User: This site centres on an aspartate in a helix of the target, a YCII-related domain-containing protein from Nocardioidaceae. The binder is a nanobody, numbered sequentially rather than by an antibody scheme.

Target: MALVAVVYAYNDLPDVRAEHLDAHRGFLGSQDTLVLSGPTSDGSALLVFEGEIATVEAILDDDPFLAAGLIKERRIFEWTPVLGSWKSQLGL

Starting nanobody: QLQLVESGGGLVQAGGSLRLSCTASGSVYRMGWFRQGPGKEREFVAYINVKSGFTYYADSVKGRFTISRDNAKNTLYLQMNSLKSEDTAVYYCAADRRSTGGFGVWGKGTRVTVSS

A model of the two together, with the target as the first chain:
């Protein structure tokens, strides 16, 4: 199982974020390959998917946050967990 | 260098319709419409990803506006029905050509004025 980590940096558009938040959460919740997702304390977001970079990129091209122009930058990485108490629970 | 050219703006009475066009000088698959009213910030209107078929709209235009694309002509459309005075704005076509996300290419805009 390959993992892909995604970091969103947002434009400072709180009204846009609020308007599209429900659509964004619905979109992510419909993705069978999403492992975990959530905001970070610096205002960014971290998303983790099963799959390949190209596939995750194509999925996220339809994120309402991207469509509405809220995404300043998205960084996409192949991620290989090496250590951690949750590693066996995730089947890694 | 990708260029986007909008057309189809004009003066229309409230309740009327207009269709905007945006011709791209090259192939793009993720495009959108934004608008800027007098003294306001630019706001999102509509988005299309022609590879997936996904469309997405701002709540203020949902049900009234339809985004579409003619891939053979590299032309993006915005069909605007049931126009209101609050739709008065300069409308911009935008494209996402960067793999990192975000809209990086913008047209010069076309003006739409809705009178009552």
């Amino acid at each position: 199982m390959a993992l892909v980590a995604v970091v969103y940096a947002y434009n400072d558009l709180p009204d846009v974020r609020a308007e599209h938040l429900d659509a964004h959460r619905g979109f992510l919740g419909s993705q069978d390959t999403l492992v975990l997702s959530g905001p970070t304390s610096d205002g960014s977001a971290l998303l983790v998917f099963e799959g390949e970079i190209a596939t995750v990129e194509a999925i996220l091209d339809d994120d309402p946050f991207l469509a509405a122009g809220l995404i300043k930058e998205r960084r996409i990485f192949e991620w290989t967990p090496v250590l951690g108490s949750w590693k066996s629970q995730l089947g890694l | 260098q990708l260029q986007l050219v909008e057309s189809g703006g004009g003066l229309v009475q409230a309740g009327g319709s207009l269709r905007l066009s945006c011709t791209a000088s090259g192939s793009v698959y993720r495009m959108g419409w934004f608008r800027q009213g007098p003294g306001k910030e630019r706001e999102f209107v509509a988005y299309i990803n022609v590879k997936s078929g996904f469309t997405y709209y701002a709540d203020s235009v949902k049900g009234r506006f339809t985004i579409s694309r003619d891939n053979a002509k590299n032309t993006l459309y915005l069909q605007m029905n049931s126009l209101k005075s609050e739709d008065t704005a300069v409308y911009y076509c935008a494209a996402d050509r960067r793999s990192t996300g975000g809209f990086g290419v913008w047209g010069k805009g076309t003006r739409v004025t809705v009178s009552s």

How do they meet?

Reply: None of these binders has been made or tested, so all structures and outcomes are computed. The aspartate, target Asp62, takes hydrogen bonds from binder Asn49 and Ser52 and lies against binder Phe54. Its neighbour Asp61 forms a salt bridge with binder Arg30 and a backbone hydrogen bond with binder Tyr47. The binder's Phe44 and Tyr56 cover a patch around target His20 and Ala67.

User: How would you describe the impact of S52Y, G101W and G102Y on binding?

Reply: Strongly negative, by prediction. Binder Ser52 originally hydrogen-bonds to target Asp62, while the glycines graze target Leu66, Ile71 and Lys72. The variant has no reliable pose. Large rings may crowd these spots, though no single mutation can be blamed. The start remains the current lead.

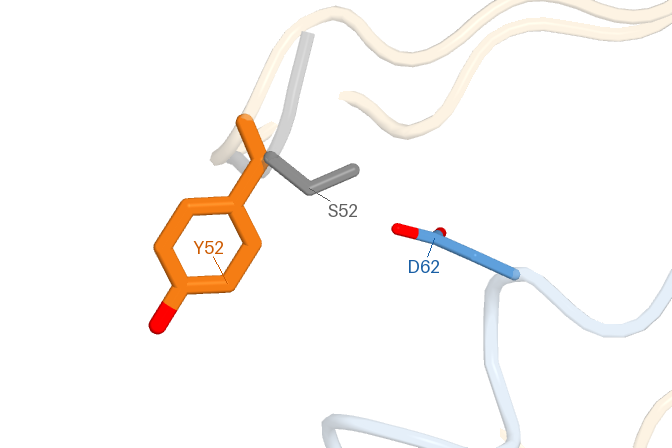
S52Y overlaid on the starting pose near target Asp62, with the old side chain gray, the new one orange and target residues blue. Dashes in these pictures mark polar contacts in a single prediction; the description keeps to bonds found in a majority of the models.

User: If Y56S and T100Y were adopted, would they be worth keeping?

Reply: No, predicted binding declines sharply. Binder Tyr56 hydrogen-bonds to target His20 and rests against it, Ala23, Pro64 and Ala67, while binder Thr100 pairs backbones with target Arg74. The variant cannot be placed with confidence. Serine is probably too small to cover that patch, but T100Y may contribute.

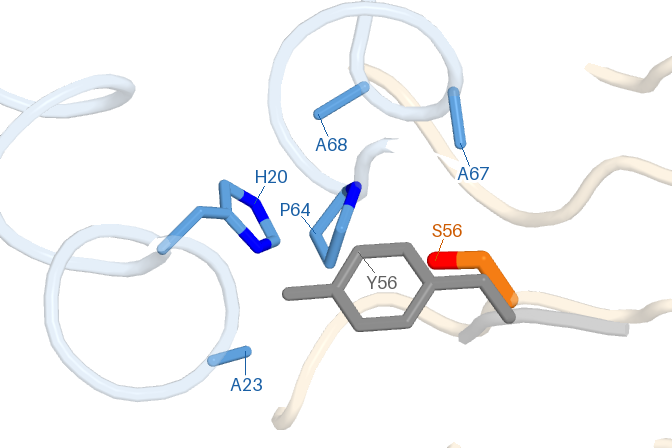
Y56S overlaid on the starting pose, with target His20, Ala23, Pro64 and Ala67.

User: Hypothetically, would N49K with G101D make this binder worse or better?

Reply: Much worse, as modelled. Binder Asn49 hydrogen-bonds to target Asp62, and binder Gly101 only brushes target Leu66 and Lys72. No dependable complex emerges afterwards. Lysine complements aspartate in charge but may be too long here; this round cannot separate the two mutations.

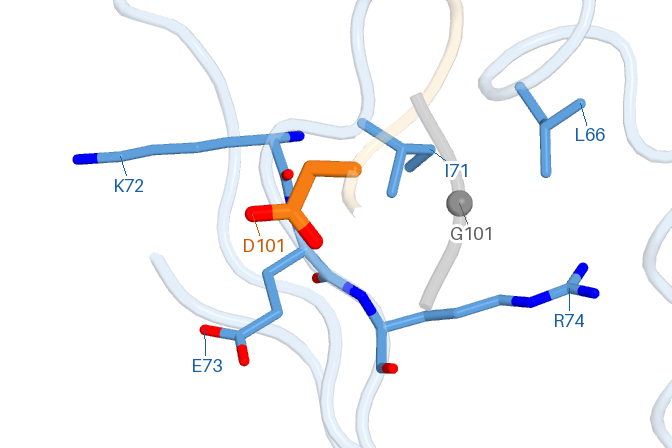
G101D overlaid on the starting pose, with target Leu66, Lys72 and Arg74.

User: Suppose F103Y were present. Would this become a poorer binder?

Reply: No, it is predicted to be a better one. Binder Phe103 lies against target Gly69. Tyrosine keeps that contact, adds packing with target Ala67 and hydrogen-bonds to its backbone. The hydroxyl plausibly anchors a ring that already fits, although binder Arg30 now sits near the like-charged target Arg74. This variant becomes the current lead.

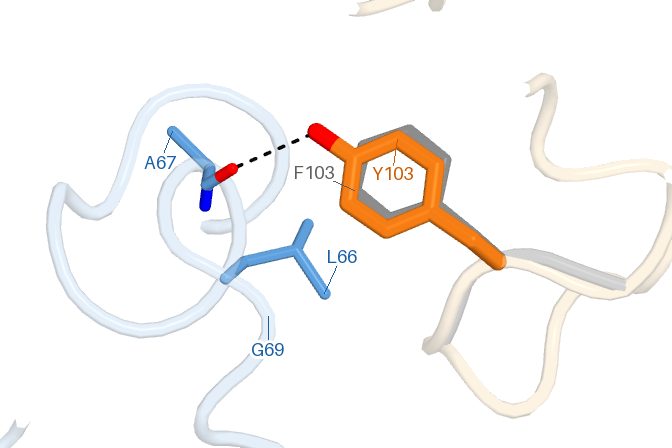
F103Y beside target Leu66, Ala67 and Gly69.

User: What impact do R30K, Y47Q and S52N have on that lead?

Reply: A large negative one is expected. In the lead, binder Arg30 and Tyr47 both hold target Asp61, and binder Ser52 bonds to target Asp62. The replacements can all make polar contacts, yet the variant finds no trustworthy pose, so reach and shape may matter.

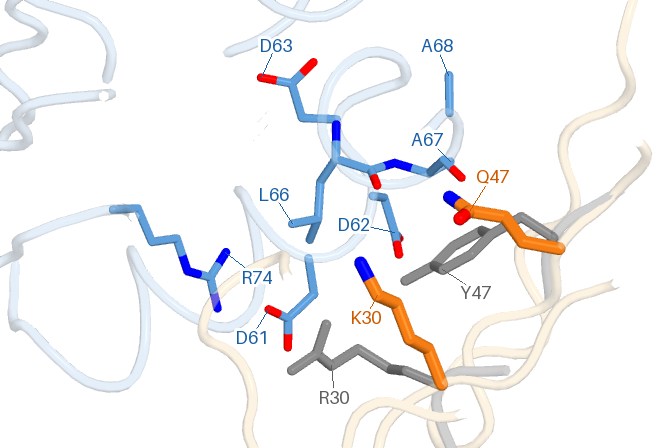
Y47Q and R30K overlaid on the lead's pose, with target Asp61, Asp62 and Ala67.

User: Would N49I, S52H and G101M be worth adopting?

Reply: No, computed binding falls steeply. Binder Asn49 and Ser52, both hydrogen-bonded to target Asp62, are replaced together, along with a glycine that hardly meets the target. The new arrangement is uncertain. Isoleucine's side chain cannot hydrogen-bond and histidine is bulkier than serine, so disruption around that aspartate is plausible.

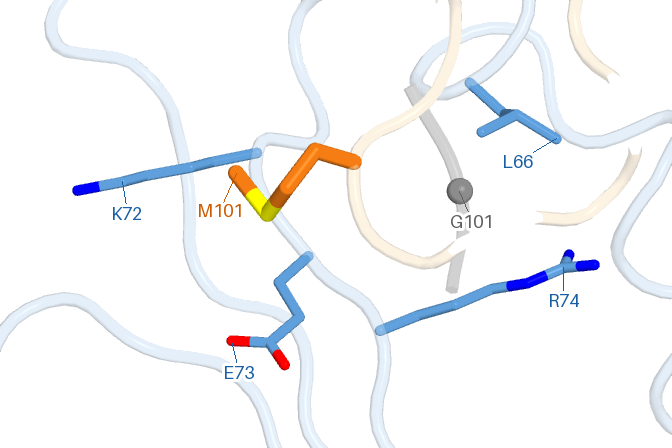
G101M overlaid on the lead's pose, with target Leu66, Lys72 and Arg74.

User: Would S52N, T100S and Y103F make it worse or better?

Reply: Far worse, by prediction, with no reliable placement. Reverting binder Tyr103 removes the hydroxyl that bonds to target Ala67. The start docks with phenylalanine there, however, so the mutations facing target Asp62 and Arg74, S52N and T100S respectively, probably account for some of the loss.

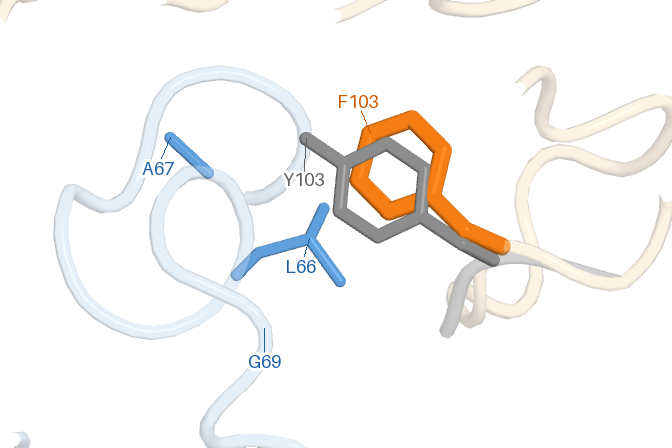
Y103F overlaid on the lead's pose, with target Leu66, Ala67 and Gly69.

User: Suppose F54K were present. Would binding be poorer?

Reply: Yes, much poorer in the model. Binder Phe54 rests against target Asp62, and this mutation alone leaves no convincing complex. A positive charge near aspartate sounds attractive, but apparently it cannot replace the ring's flat packing surface.

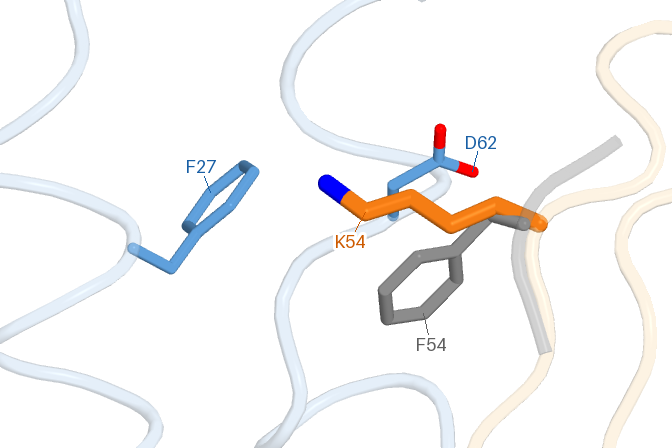
F54K overlaid on the lead's pose, with target Phe27 and Asp62.

User: How would you describe the impact of R30N with S52N?

Reply: Very negative, according to the prediction. Binder Asn30 only skims target Asp61 and Leu66, losing arginine's salt bridge and packing with Asp61. Binder Asn52 still hydrogen-bonds to target Asp62, and binder Phe34 gains contact with target Gly69. The cost may lie in thinner packing at position 30, the longer side chain at 52, or both.

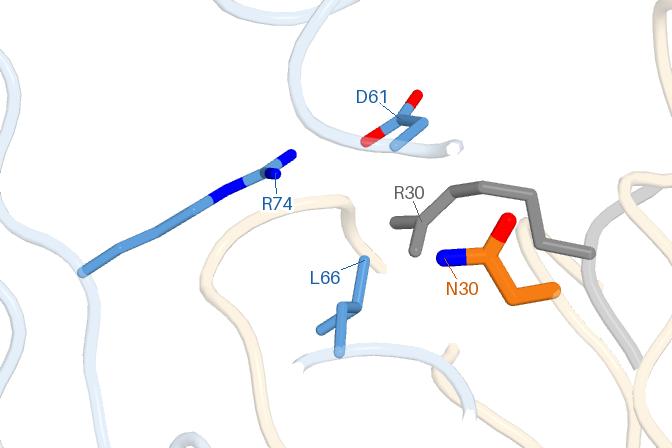
R30N beside target Asp61, Leu66 and Arg74.

User: If R30Y and T100D were adopted, would they be worth keeping?

Reply: Not especially; predicted binding barely changes, so the current lead stays. Binder Tyr30 gives up the salt bridge but lies against target Asp61 and Leu66, and removes a positive charge near target Arg74. Binder Asp100 keeps threonine's backbone bond to that arginine. The binder's Tyr47 and Asn49 also gain contacts with target Asp62, and its Phe34 with target Gly69. The salt bridge therefore seems replaceable.

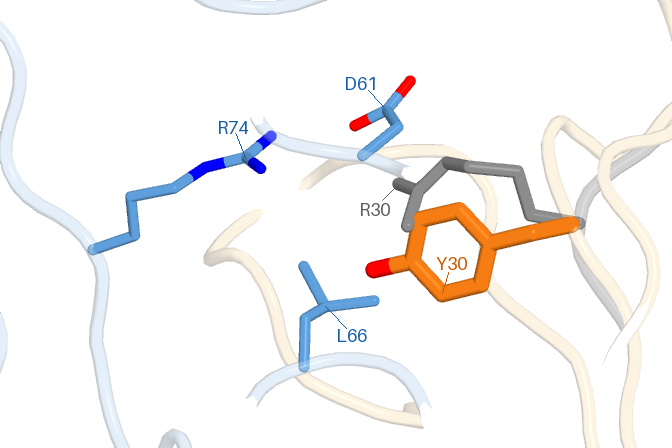
R30Y beside target Asp61, Leu66 and Arg74.

User: Hypothetically, would S99T make it worse or better?

Reply: Neither, as modelled. Binder Ser99 only grazes target Glu57 and Arg74, and threonine makes no lasting contact, so little seems at stake in this pose. The mutation is not carried forward.

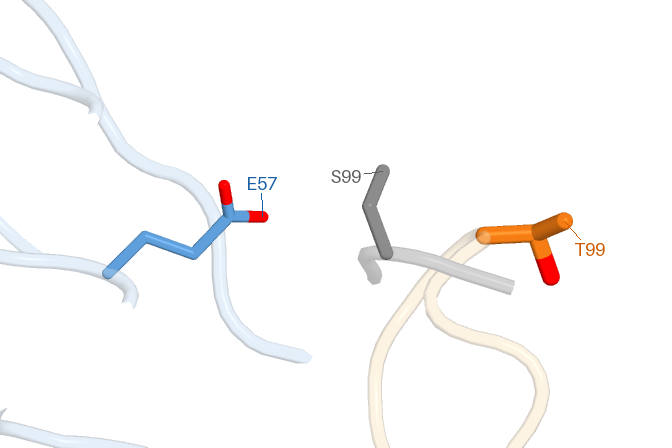
S99T near target Glu57.

User: Suppose Y47M were present. Would this be a poorer binder?

Reply: Yes, a far poorer one is predicted. Binder Met47 still touches target Ala67 but loses tyrosine's hydrogen bond to the backbone of target Asp61, and binder Arg30 stops packing against that aspartate. Binder Arg98 gains a salt bridge to it and contact with target Glu57, while approaching the like-charged target Arg74. Hydrophobic contact alone appears insufficient at position 47.

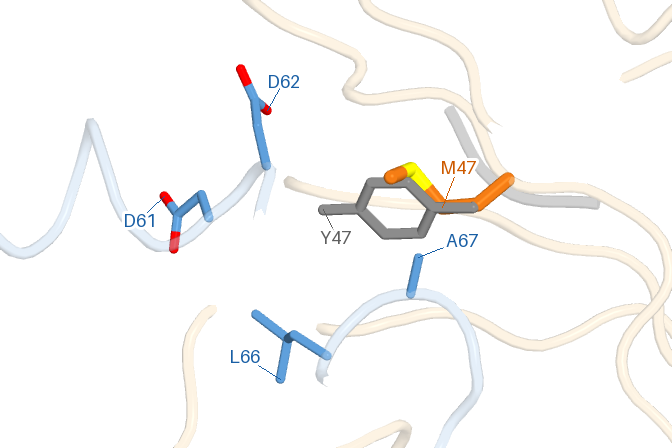
Y47M beside target Asp61, Asp62, Leu66 and Ala67.

User: What is the impact of F54D?

Reply: Strongly negative, the model suggests. The binder ring that covers target Asp62 becomes a carboxylate, and no credible pose remains. Repulsion may contribute, but since lysine also fails, loss of the ring is the simpler explanation.

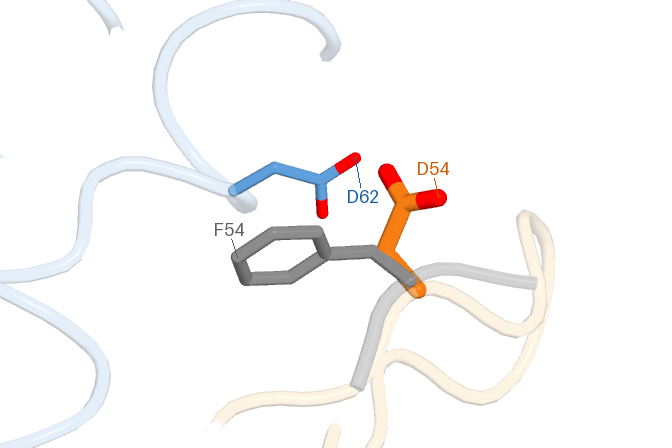
F54D overlaid on the lead's pose, with target Asp62.

User: Would F54Y, S99A and G102S be worth keeping?

Reply: No, expected binding drops greatly, and the pose is unresolved. Binder Phe54 lies on target Asp62, while binder Ser99 and Gly102 make only glancing contacts. Tyrosine preserves the ring and the other mutations are small, so the contacts do not explain this result.

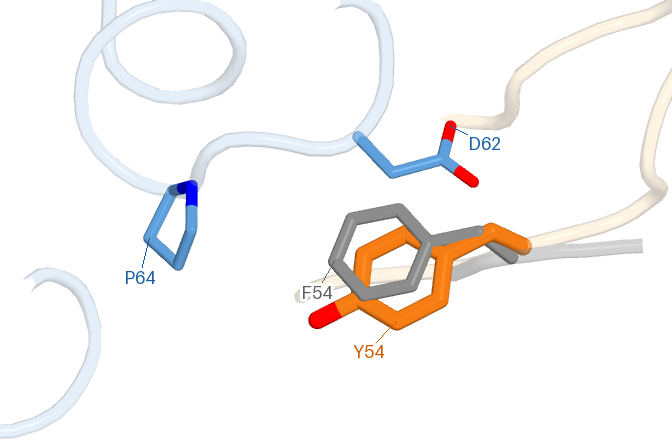
F54Y overlaid on the lead's pose, with target Asp62 and Pro64.

User: Would F54M, S99D and G102R make it worse or better?

Reply: Much worse, by prediction, with no dependable docking. The binder loses its ring against target Asp62, gains an acid near target Glu57, and puts a long side chain where glycine skims target Leu66 and Ile71. Any of these could hurt.

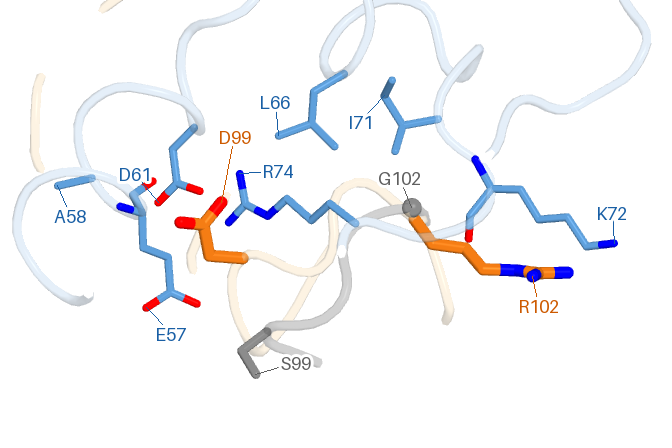
G102R and S99D overlaid on the lead's pose, with target Glu57, Leu66, Ile71 and Arg74.

User: Suppose S52R and D96A were present. Would binding be poorer?

Reply: No, it is computed to be better, and this becomes the current lead. Binder Arg52 swaps serine's hydrogen bond for a salt bridge with target Asp62 and reaches target Ala58 and Ile59. Binder Tyr29 and Tyr47 gain hydrogen bonds to target Asp61 and Asp62 respectively, while binder Arg30 and Tyr56 lose some packing. Binder position 96 has no steady target contact before or after, but could influence loop shape, so neither mutation gets sole credit.

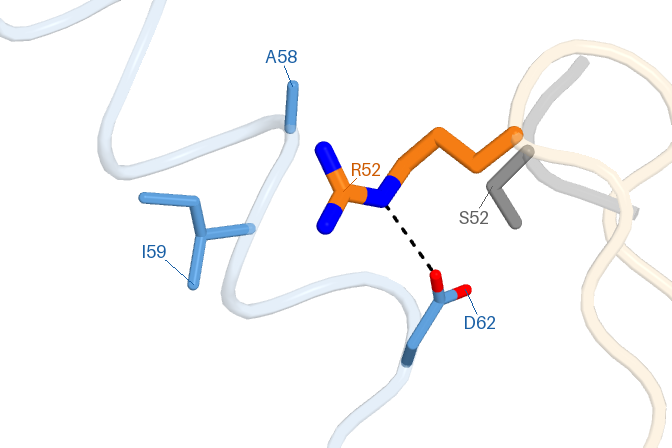
S52R beside target Ala58, Ile59 and Asp62.

User: How would you describe the impact of R52L, Y56M and S99E?

Reply: Heavily negative in the prediction, leaving no reliable pose. Leucine cannot keep binder Arg52's salt bridge to target Asp62, and methionine lacks the hydroxyl that links binder Tyr56 to target His20. In the current lead, binder Ser99 hydrogen-bonds to target Glu57 and Arg74, so glutamate there might repel Glu57.

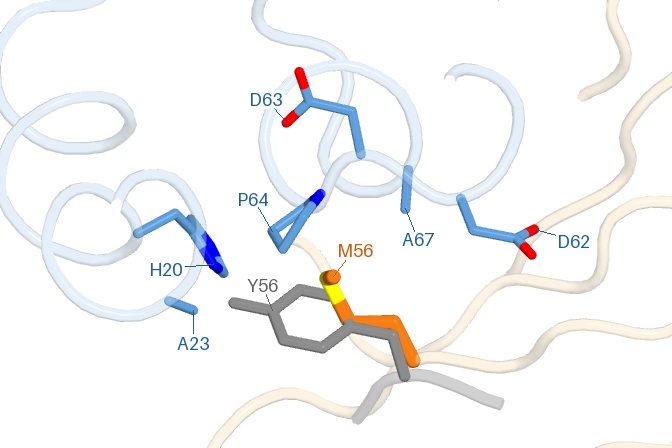
Y56M overlaid on the lead's pose, with target His20, Ala23 and Pro64.

User: If R30Y, R52S and G101D were adopted, would they be worth keeping?

Reply: Yes, predicted binding improves, and all are kept. Binder Tyr30 retains contact with target Leu66, shedding both the salt bridge to target Asp61 and the like charge near target Arg74. Binder Ser52 returns to a hydrogen bond with target Asp62, though binder Tyr47 and Asn49 each lose a contact there. Binder Tyr56 regains target Ala67. Binder Asp101, like glycine, only brushes target Lys72. Better charge balance near the target's basic residues may help, but this round isolates no cause.

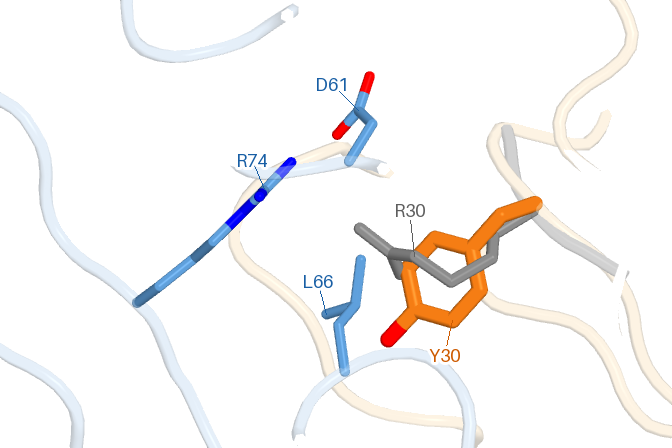
R30Y with target Asp61, Leu66 and Arg74.

User: Which design ranks highest overall?

Reply: That last variant, which is predicted to bind far better than the start and has a confidently modelled interface. It carries R30Y, D96A, G101D and F103Y.

Final nanobody: QLQLVESGGGLVQAGGSLRLSCTASGSVYYMGWFRQGPGKEREFVAYINVKSGFTYYADSVKGRFTISRDNAKNTLYLQMNSLKSEDTAVYYCAAARRSTDGYGVWGKGTRVTVSS

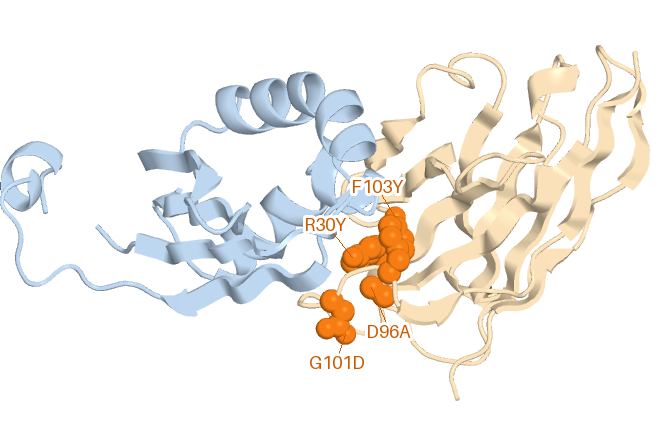
The final complex, with the target pale blue, the binder pale orange and side chains that differ from the start as orange spheres.

User: What does this target want from a binder?

Reply: The predictions favor hydrogen-bond donors and aromatic rings around the target's acidic helix. Target Asp62 suits binder Asn49, Phe54 and Ser52, with arginine also accommodated at 52. Target Asp61 suits binder Tyr29 and Tyr47. At binder position 30, tyrosine against target Leu66 can stand in for arginine, at least alongside other mutations.

Around target His20, Ala67 and Gly69, they favor the binder's aromatic Phe44, Tyr56 and Tyr103, and F103Y is the only gain traced to a single mutation. Along the target strand, binder Ser99, Thr100 and Gly102 supply hydrogen bonds to Arg74 or Lys72, largely through the backbone.

The clearest things to avoid in the binder are a charged residue in place of Phe54 and methionine in place of Tyr47. Replacing Asn49, Tyr56 or Gly102, or putting asparagine at 52, is also disfavored, though only in combinations. Such evidence needs care, since G101D appears both in a poorly ranked variant and in the best one.